Mutations in a minibinder against a putative pyridoxamine 5'-phosphate oxidase domain protein

Target sequence: MTSILTSAEIDRFLSQQRFGRLGVHADGRTYVVPISFVVTAENRLIGQTKAGMKVDMMRANPEVCIETDEIKGIADWTSVIVWGTYKELKGAEANAAMGALIDHLAPLVEETGGGRSPRDVTPREPEGGPQVDIVYEVLITEKTGRSERP

Starting binder sequence: SKEIRELEMIREHLIFALAKIMGPDSEDAKKIRRLLEISNDENFPETSDKILEILEEEEEKTGDDFLFQELVGMFYYLIRNFKEEFEKEKEEQ

Backbone model:
């Protein structure tokens, strides 16, 4: 049997999450991709991304959703969906937001012994370094959550 | 300058994160920490370039460490952004 989370339970869960799926829709197309994030006070979700199709779509339609979950087993899970509005950050605001994101994600490296996961080795442009093009926020306007416990 | 003061305000933040990401014994983390500590209005273009080079080398060394790559990219973005704002402010003066 599933349960509906309270607002307080949703906020607590979101504050601990680091990864989820971003849903975007523009020009009749729906797109879902994995993201890393931090949810701060004031219902702000902070992320970073490379430029590309999802950014083009969010610029055309900034209404997005994010799903995040923790699944321990078939009858032991939590899932939260938030809806909100995408906004790109610049200057000092982007720097502060990136700092918060780094603080949230960096401890995971120690917890996982270096964060090992498969990835493709991709050539970079001659002047390029690691590519982060955009720091963004999503101002959360609606939240829902469900869970199941043994 | 404003950019240097902003960097000073978050410097401990960055150093703490570097220790988490690279480990306390990383020579590259030690180099970046030193470069951050000595940065000022006279030397920031040079120190920032050196930090960016180290981060590029670290990203190239890591073949399958997705989280490490992502965090290095975030550091790169911050340093590049501070450098760009610093240069823009000098042109306006």
């Amino acid at each position: 049997m599933t349960s509906i989370l309270t607002s307080a339970e949703i906020d607590r869960f979101l504050s601990q999450q680091r990864f989820g799926r971003l849903g975007v829709h523009a020009d009749g197309r729906t797109y879902v991709v994995p993201i890393s994030f931090v949810v701060t006070a004031e219902n702000r979700l902070i992320g970073q991304t490379k430029a590309g199709m999802k950014v083009d779509m969010m610029r055309a339609n900034p209404e997005v959703c994010i799903e995040t979950d923790e699944i321990k087993g078939i009858a032991d899970w939590t899932s939260v969906i938030v809806w909100g509005t995408y906004k790109e950050l610049k200057g000092a605001e982007a720097n502060a937001a990136m700092g918060a994101l780094i603080d949230h994600l960096a401890p995971l490296v120690e917890e996982t012994g270096g964060g090992r996961s498969p990835r493709d080795v991709t050539p970079r442009e001659p002047e390029g370094g690691p590519q982060v093009d955009i720091v963004y926020e999503v101002l959360i306007t609606e939240k829902t959550g469900r869970s199941e416990r043994p | 300058s404003k950019e240097i003061r902003e960097l000073e305000m978050i410097r401990e933040h960055l150093i703490f994160a570097l220790a988490k990401i690279m480990g306390p014994d990383s020579e590259d983390a030690k180099k970046i920490r030193r470069l951050l500590e000595i940065s000022n209005d006279e030397n920031f273009p040079e120190t920032s370039d050196k930090i960016l080079e180290i981060l590029e080398e670290e990203e190239e060394k890591t073949g399958d460490d997705f989280l490490f790559q992502e965090l290095v990219g975030m550091f790169y973005y911050l340093i590049r952004n501070f450098k760009e704002e610093f240069e823009k402010e000098k042109e306006e003066q």

The target was a protein from unclassified Armatimonadota containing a putative pyridoxamine 5'-phosphate oxidase domain. The site centred on a helical surface bearing the nonpolar Met98, Leu101, Ile102, Leu105 and Ala106, bordered by Asp103 and Glu110, nearby strands, and loops around Gly115 and Pro130. The 93-residue binder laid helix 4 along this surface, with helices 1 and 3 reaching its edges.

The effect of each mutation was inferred from predicted complexes, so structures and outcomes alike were computed, not measured. Each mutant was made from and compared with the baseline, the best design up to that point.

1. E60I with M74F had a strongly negative predicted effect, and the starting design remained the baseline. Binder Met74, on helix 4, had nestled among target Gln48, Met98, Leu101, Ile102 and Leu105, whereas binder Glu60 had no lasting contact. The mutant could not be placed reliably on the target. A rigid ring may fit poorly where flexible methionine sat, although the two mutations were not separated.

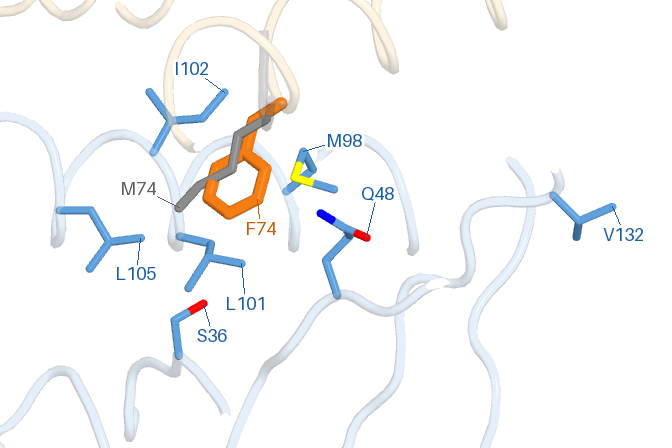
M74F beside target Gln48, Met98, Ile102 and Leu105, with the old side chain gray, the new one orange and target residues blue. The close-ups each come from a single predicted structure, whose polar contacts are dashed; some don't hold up in repeat predictions, and the text doesn't count them.

2. For M74F with F82M, the predicted effect was negative, and the pair was dropped. Binder Phe82, farther along helix 4, had rested against target Asn95. The binding arrangement was again uncertain, which cast suspicion on the shared M74F without clearing F82M.

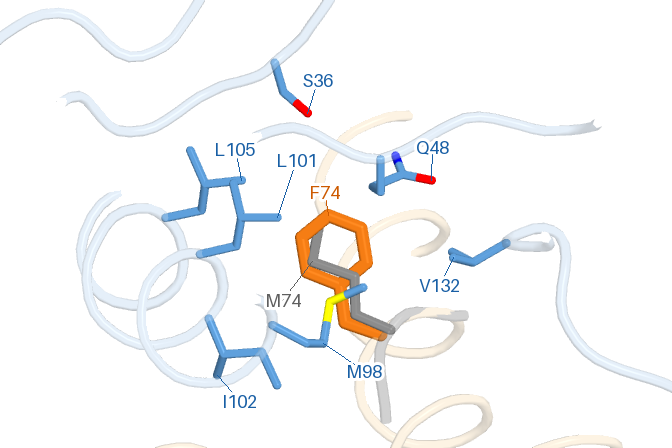
M74F among target Met98, Leu101, Ile102 and Leu105.

3. A17M was predicted to be neutral and was not kept. On binder helix 1, alanine had only grazed target Ile102 and Ala106, while the longer methionine packed against Ile102 and Asp103. Losses elsewhere, including binder Ile21 against target Ala106, may have offset the added packing.

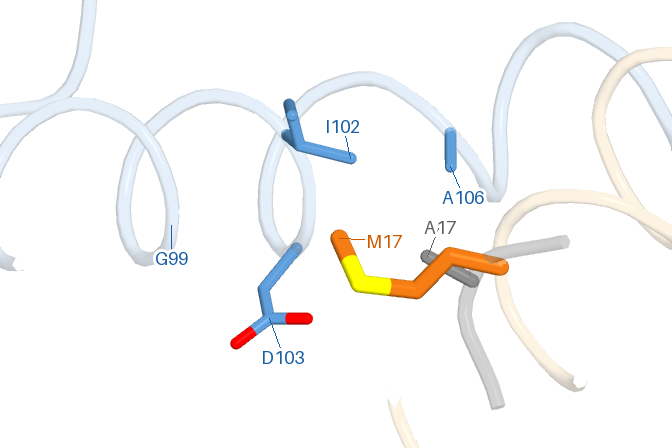
A17M near target Ile102, Asp103 and Ala106.

4. E59D made little predicted difference, leaving the baseline unchanged. Glu59, on binder helix 3, had touched target Pro130 and formed a salt bridge with target Arg124. The shorter aspartate kept only the proline contact, suggesting that the salt bridge contributed little.

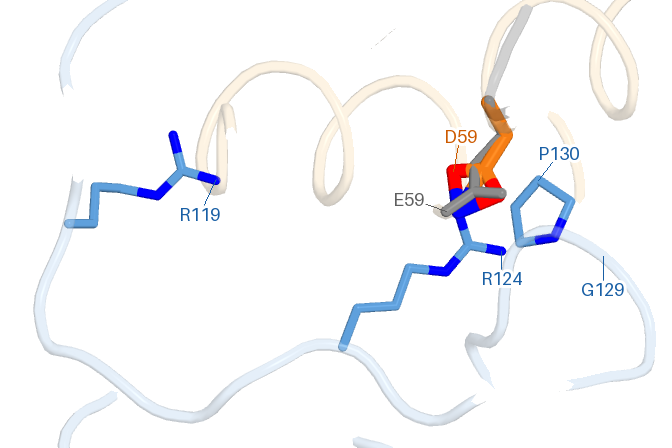
E59D with target Arg124 and Pro130.

5. Combining Y76E and L78G produced a large negative predicted effect, and neither was retained. Binder Tyr76 had lain against target Pro130, and binder Leu78 against target Asn95 and Met98. No dependable model of the complex emerged. Both mutations removed nonpolar surface, and glycine may also have destabilised helix 4.

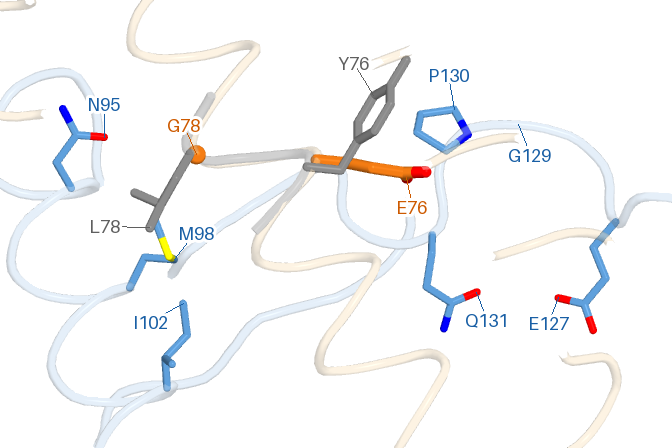
L78G and Y76E near target Asn95, Met98 and Pro130.

6. E60D with L78V was essentially neutral in the prediction and was set aside. Binder position 60 stayed out of steady contact, while the smaller Val78 kept target Met98 but lost Asn95. Binder Asn81 gained a hydrogen bond to the target Gly91 backbone, and binder Phe75 left target Ile102. Position 78 apparently tolerated a smaller nonpolar side chain.

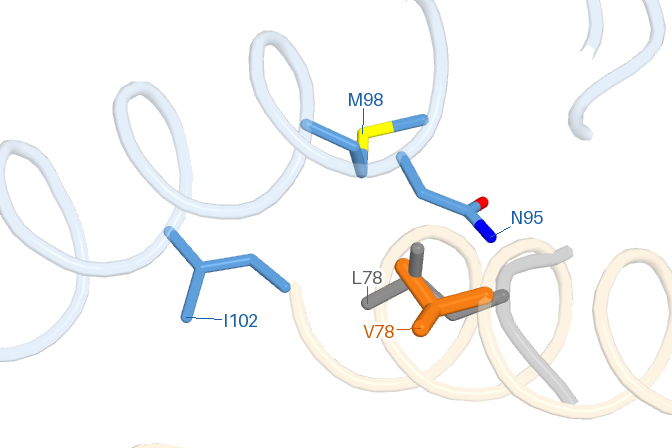
L78V beside target Asn95, Met98 and Ile102.

7. The predicted effect of A19S with M74F was strongly negative, so the baseline stood. Binder Ala19 had made no stable contact, and the mutant's placement was unresolved. Phe74 had now fared badly with three different partners, implicating the loss of methionine's fit, though it was never tested alone.

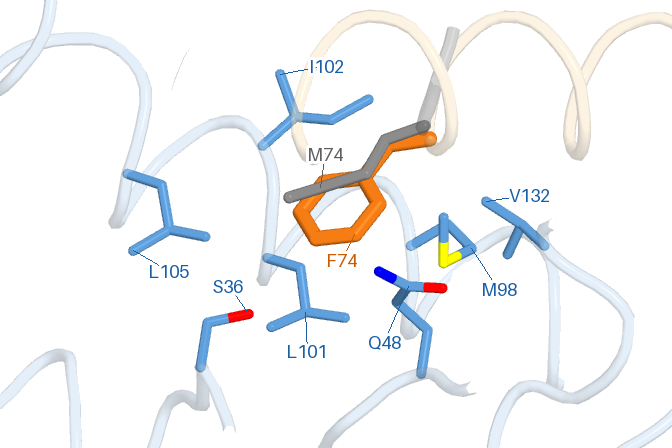
M74F with target Gln48, Met98, Leu101 and Leu105.

8. L55I with M74Q also had a strongly negative predicted effect and was discarded. Binder Leu55 had lain outside the interface, and the mutant's contacts could not be assigned with confidence. Glutamine resembles methionine in length and flexibility, but its polar amide probably suited the largely nonpolar pocket poorly.

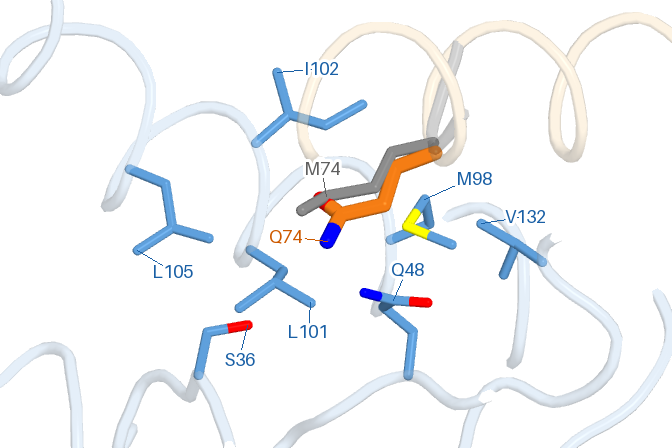
M74Q laid onto the baseline's pose, among target Gln48, Met98, Ile102 and Leu105.

9. E59W with E85M had a positive predicted effect, and this mutant became the baseline. Binder Trp59 gave up the salt bridge to target Arg124 and spread over target Pro126, Gly129 and Pro130, residues that offer good surfaces for an aromatic ring. Binder Met85 reached target Gly91 and Ala92, where glutamate had made no steady contact, and binder Asn81 gained a hydrogen bond to the Gly91 backbone. Either mutation, or both, could have supplied the benefit.

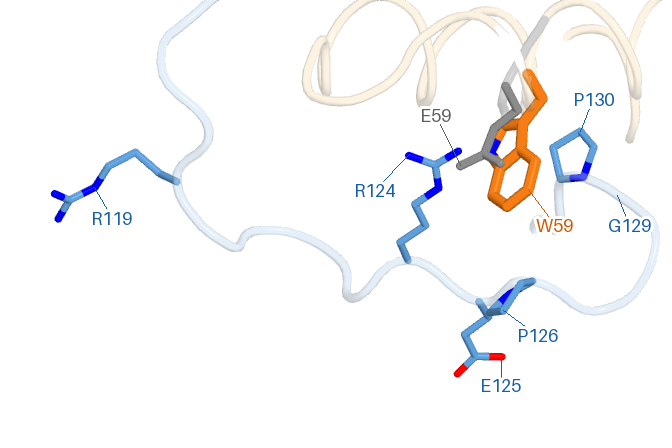
E59W near target Arg124, Pro126, Gly129 and Pro130.

10. For F75W, the predicted effect was negative, and phenylalanine was retained. Both side chains, on binder helix 4, packed against target Ile102, so the contacts did not explain the difference.

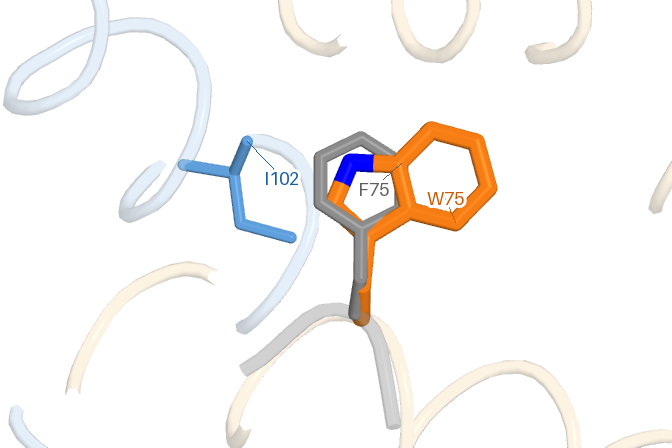
F75W beside target Ile102.

11. L78K and R80W together gave a negative predicted effect and were not adopted. Binder Lys78 hydrogen-bonded to the target Asn95 backbone and touched Gly99, but lost leucine's packing against Met98. Binder Arg80 had hydrogen-bonded to the target Val132 backbone, whereas tryptophan found no lasting partner. These losses may have outweighed a new salt bridge between binder Glu58 and target Arg116.

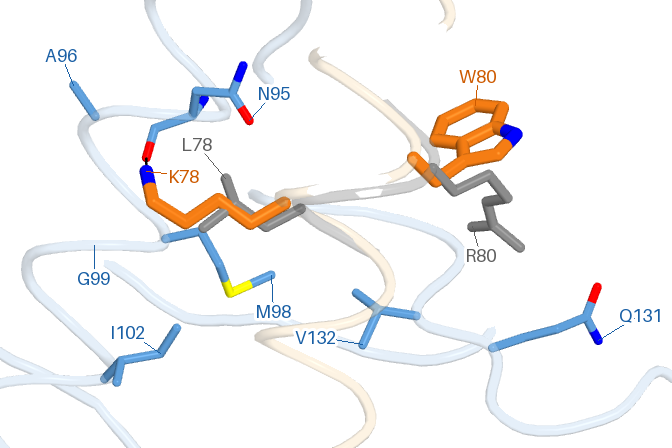
L78K and R80W with target Asn95, Met98, Gly99 and Val132.

12. A17K was positive in the prediction and joined the baseline. Alanine had only brushed the target helix, while binder Lys17 packed against target Asp103. Binder Tyr77 and Leu78 gained contacts with target Ala94 and Ile102, respectively, as binder Lys20 left target Ala106 and Pro107. Since methionine had also reached Asp103 without benefit, lysine's complementary charge was a plausible cause.

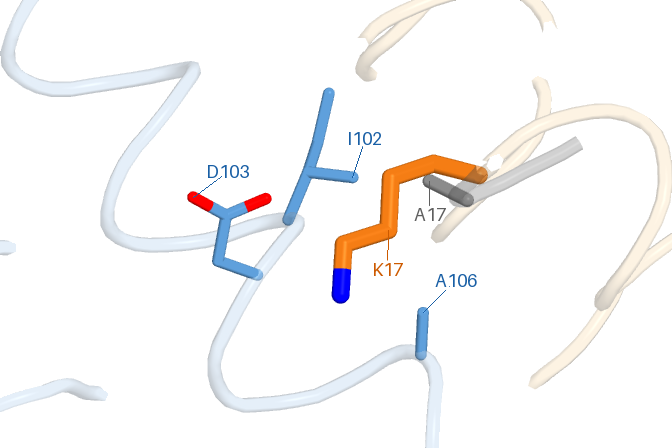
A17K near target Ile102, Asp103 and Ala106.

13. F66Y had no appreciable predicted effect and was not carried forward. Phe66, at the start of binder helix 4, had leaned on target Arg124, whereas tyrosine only skimmed target Asp120 and Thr122. The ring's packing against arginine therefore seemed dispensable.

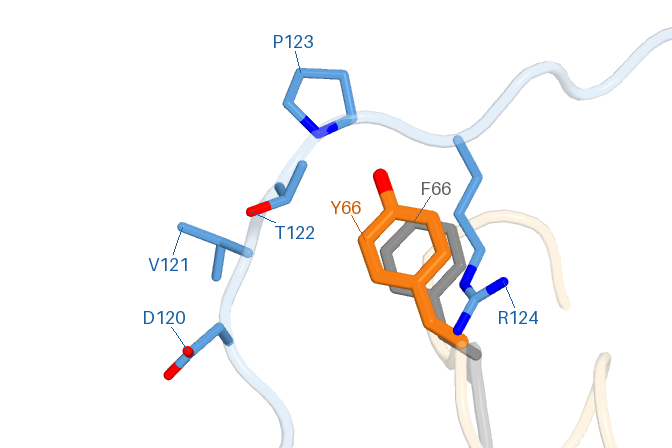
F66Y with target Asp120, Thr122 and Arg124.

14. F66P yielded a positive predicted effect and entered the baseline. Proline kept the contact with target Arg124, while binder His13 and Lys17 lost theirs with target Asp103, so the contacts did not account for the gain. Proline often suits the first turn of a helix and may have steadied the backbone there.

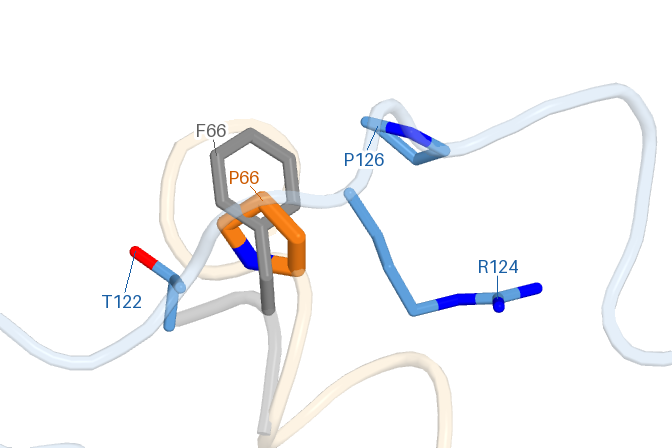
F66P with target Thr122, Arg124 and Pro126.

15. With L55I and D65K, the predicted effect was positive, and both were kept. Binder position 55 remained outside the interface. In the binder loop, Asp65 had hydrogen-bonded to target Ser117, whereas Lys65 lay against target Gly115. Binder Pro66 also met Gly115, and binder Leu67 gained packing and a backbone hydrogen bond with target Gly114, although binder Ile21 and Phe68 lost their Gly115 contacts. This rearranged hold on the glycine-rich loop may have helped, but neither mutation was isolated.

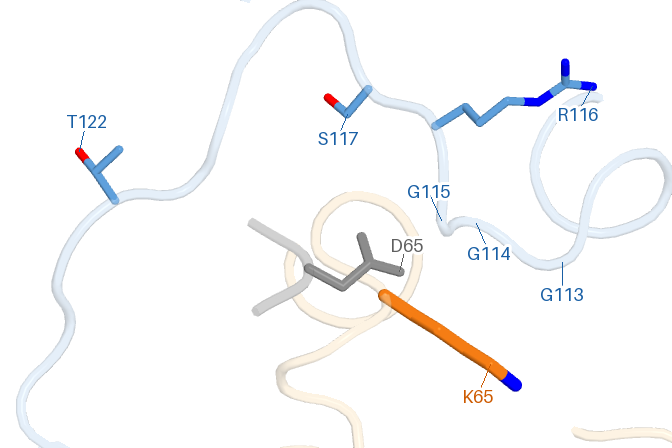
D65K beside target Gly114, Gly115, Arg116 and Ser117.

16. K65L with L78M had a large negative predicted effect, and the baseline was retained. Binder Met78 preserved leucine's contacts with target Asn95 and Met98, but binder Leu65 scarcely reached target Gly115. The binder shifted, its Pro66 and Leu67 parting from target Gly115 and Gly114, while its Lys17 gained a salt bridge to target Glu110. Release of the loop was a likely cause, though either mutation could have prompted it.

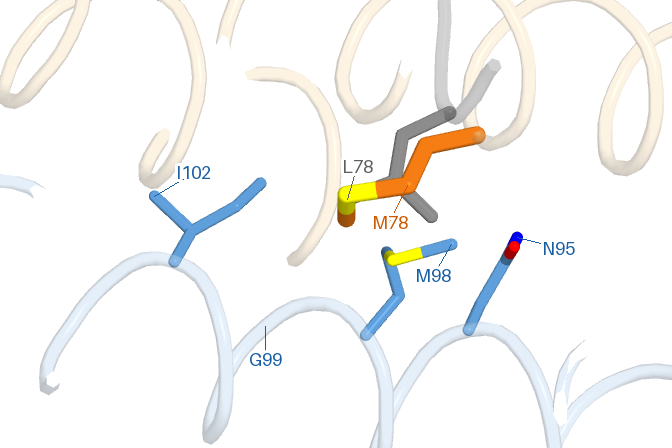
L78M near target Asn95, Met98 and Ile102.

The best design was mutant 15, which carried A17K, L55I, E59W, D65K, F66P and E85M. Its interface was modelled with confidence, and the combined predicted effect relative to the start was strongly positive.

Final binder sequence: SKEIRELEMIREHLIFKLAKIMGPDSEDAKKIRRLLEISNDENFPETSDKILEIIEEEWEKTGDKPLFQELVGMFYYLIRNFKEMFEKEKEEQ

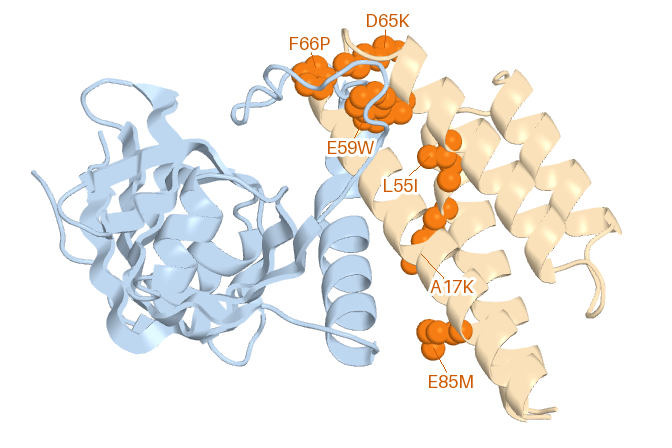
The final complex, with the target pale blue, the binder pale orange and side chains that differ from the start as orange spheres.

Overall, the predictions favoured a nonpolar face on binder helix 4: flexible Met74 in the pocket around target Met98, Ile102 and Leu105, flanked by binder Leu67, Leu71, Phe75, Tyr77 and an aliphatic residue at 78. Polar contacts, not tested by mutation, framed this core, with binder Glu70 meeting target Ser36, Gln48 and Arg119, and binder Asn81 meeting target Asn95.

At the edges, the favoured binder placed Lys17 and Lys20 opposite target Asp103 and Glu110, and aromatic Trp59 and Tyr76 against target Pro130. Its Lys65 and Pro66 lay along the target's glycine-rich loop, beside backbone hydrogen bonds to target Gly114. The predictions disfavoured tryptophan at binder position 75. On the evidence of paired mutations only, they also argued against phenylalanine or glutamine at 74, glycine or lysine at 78, glutamate at 76, tryptophan at 80, and changes that loosened the hold on that loop.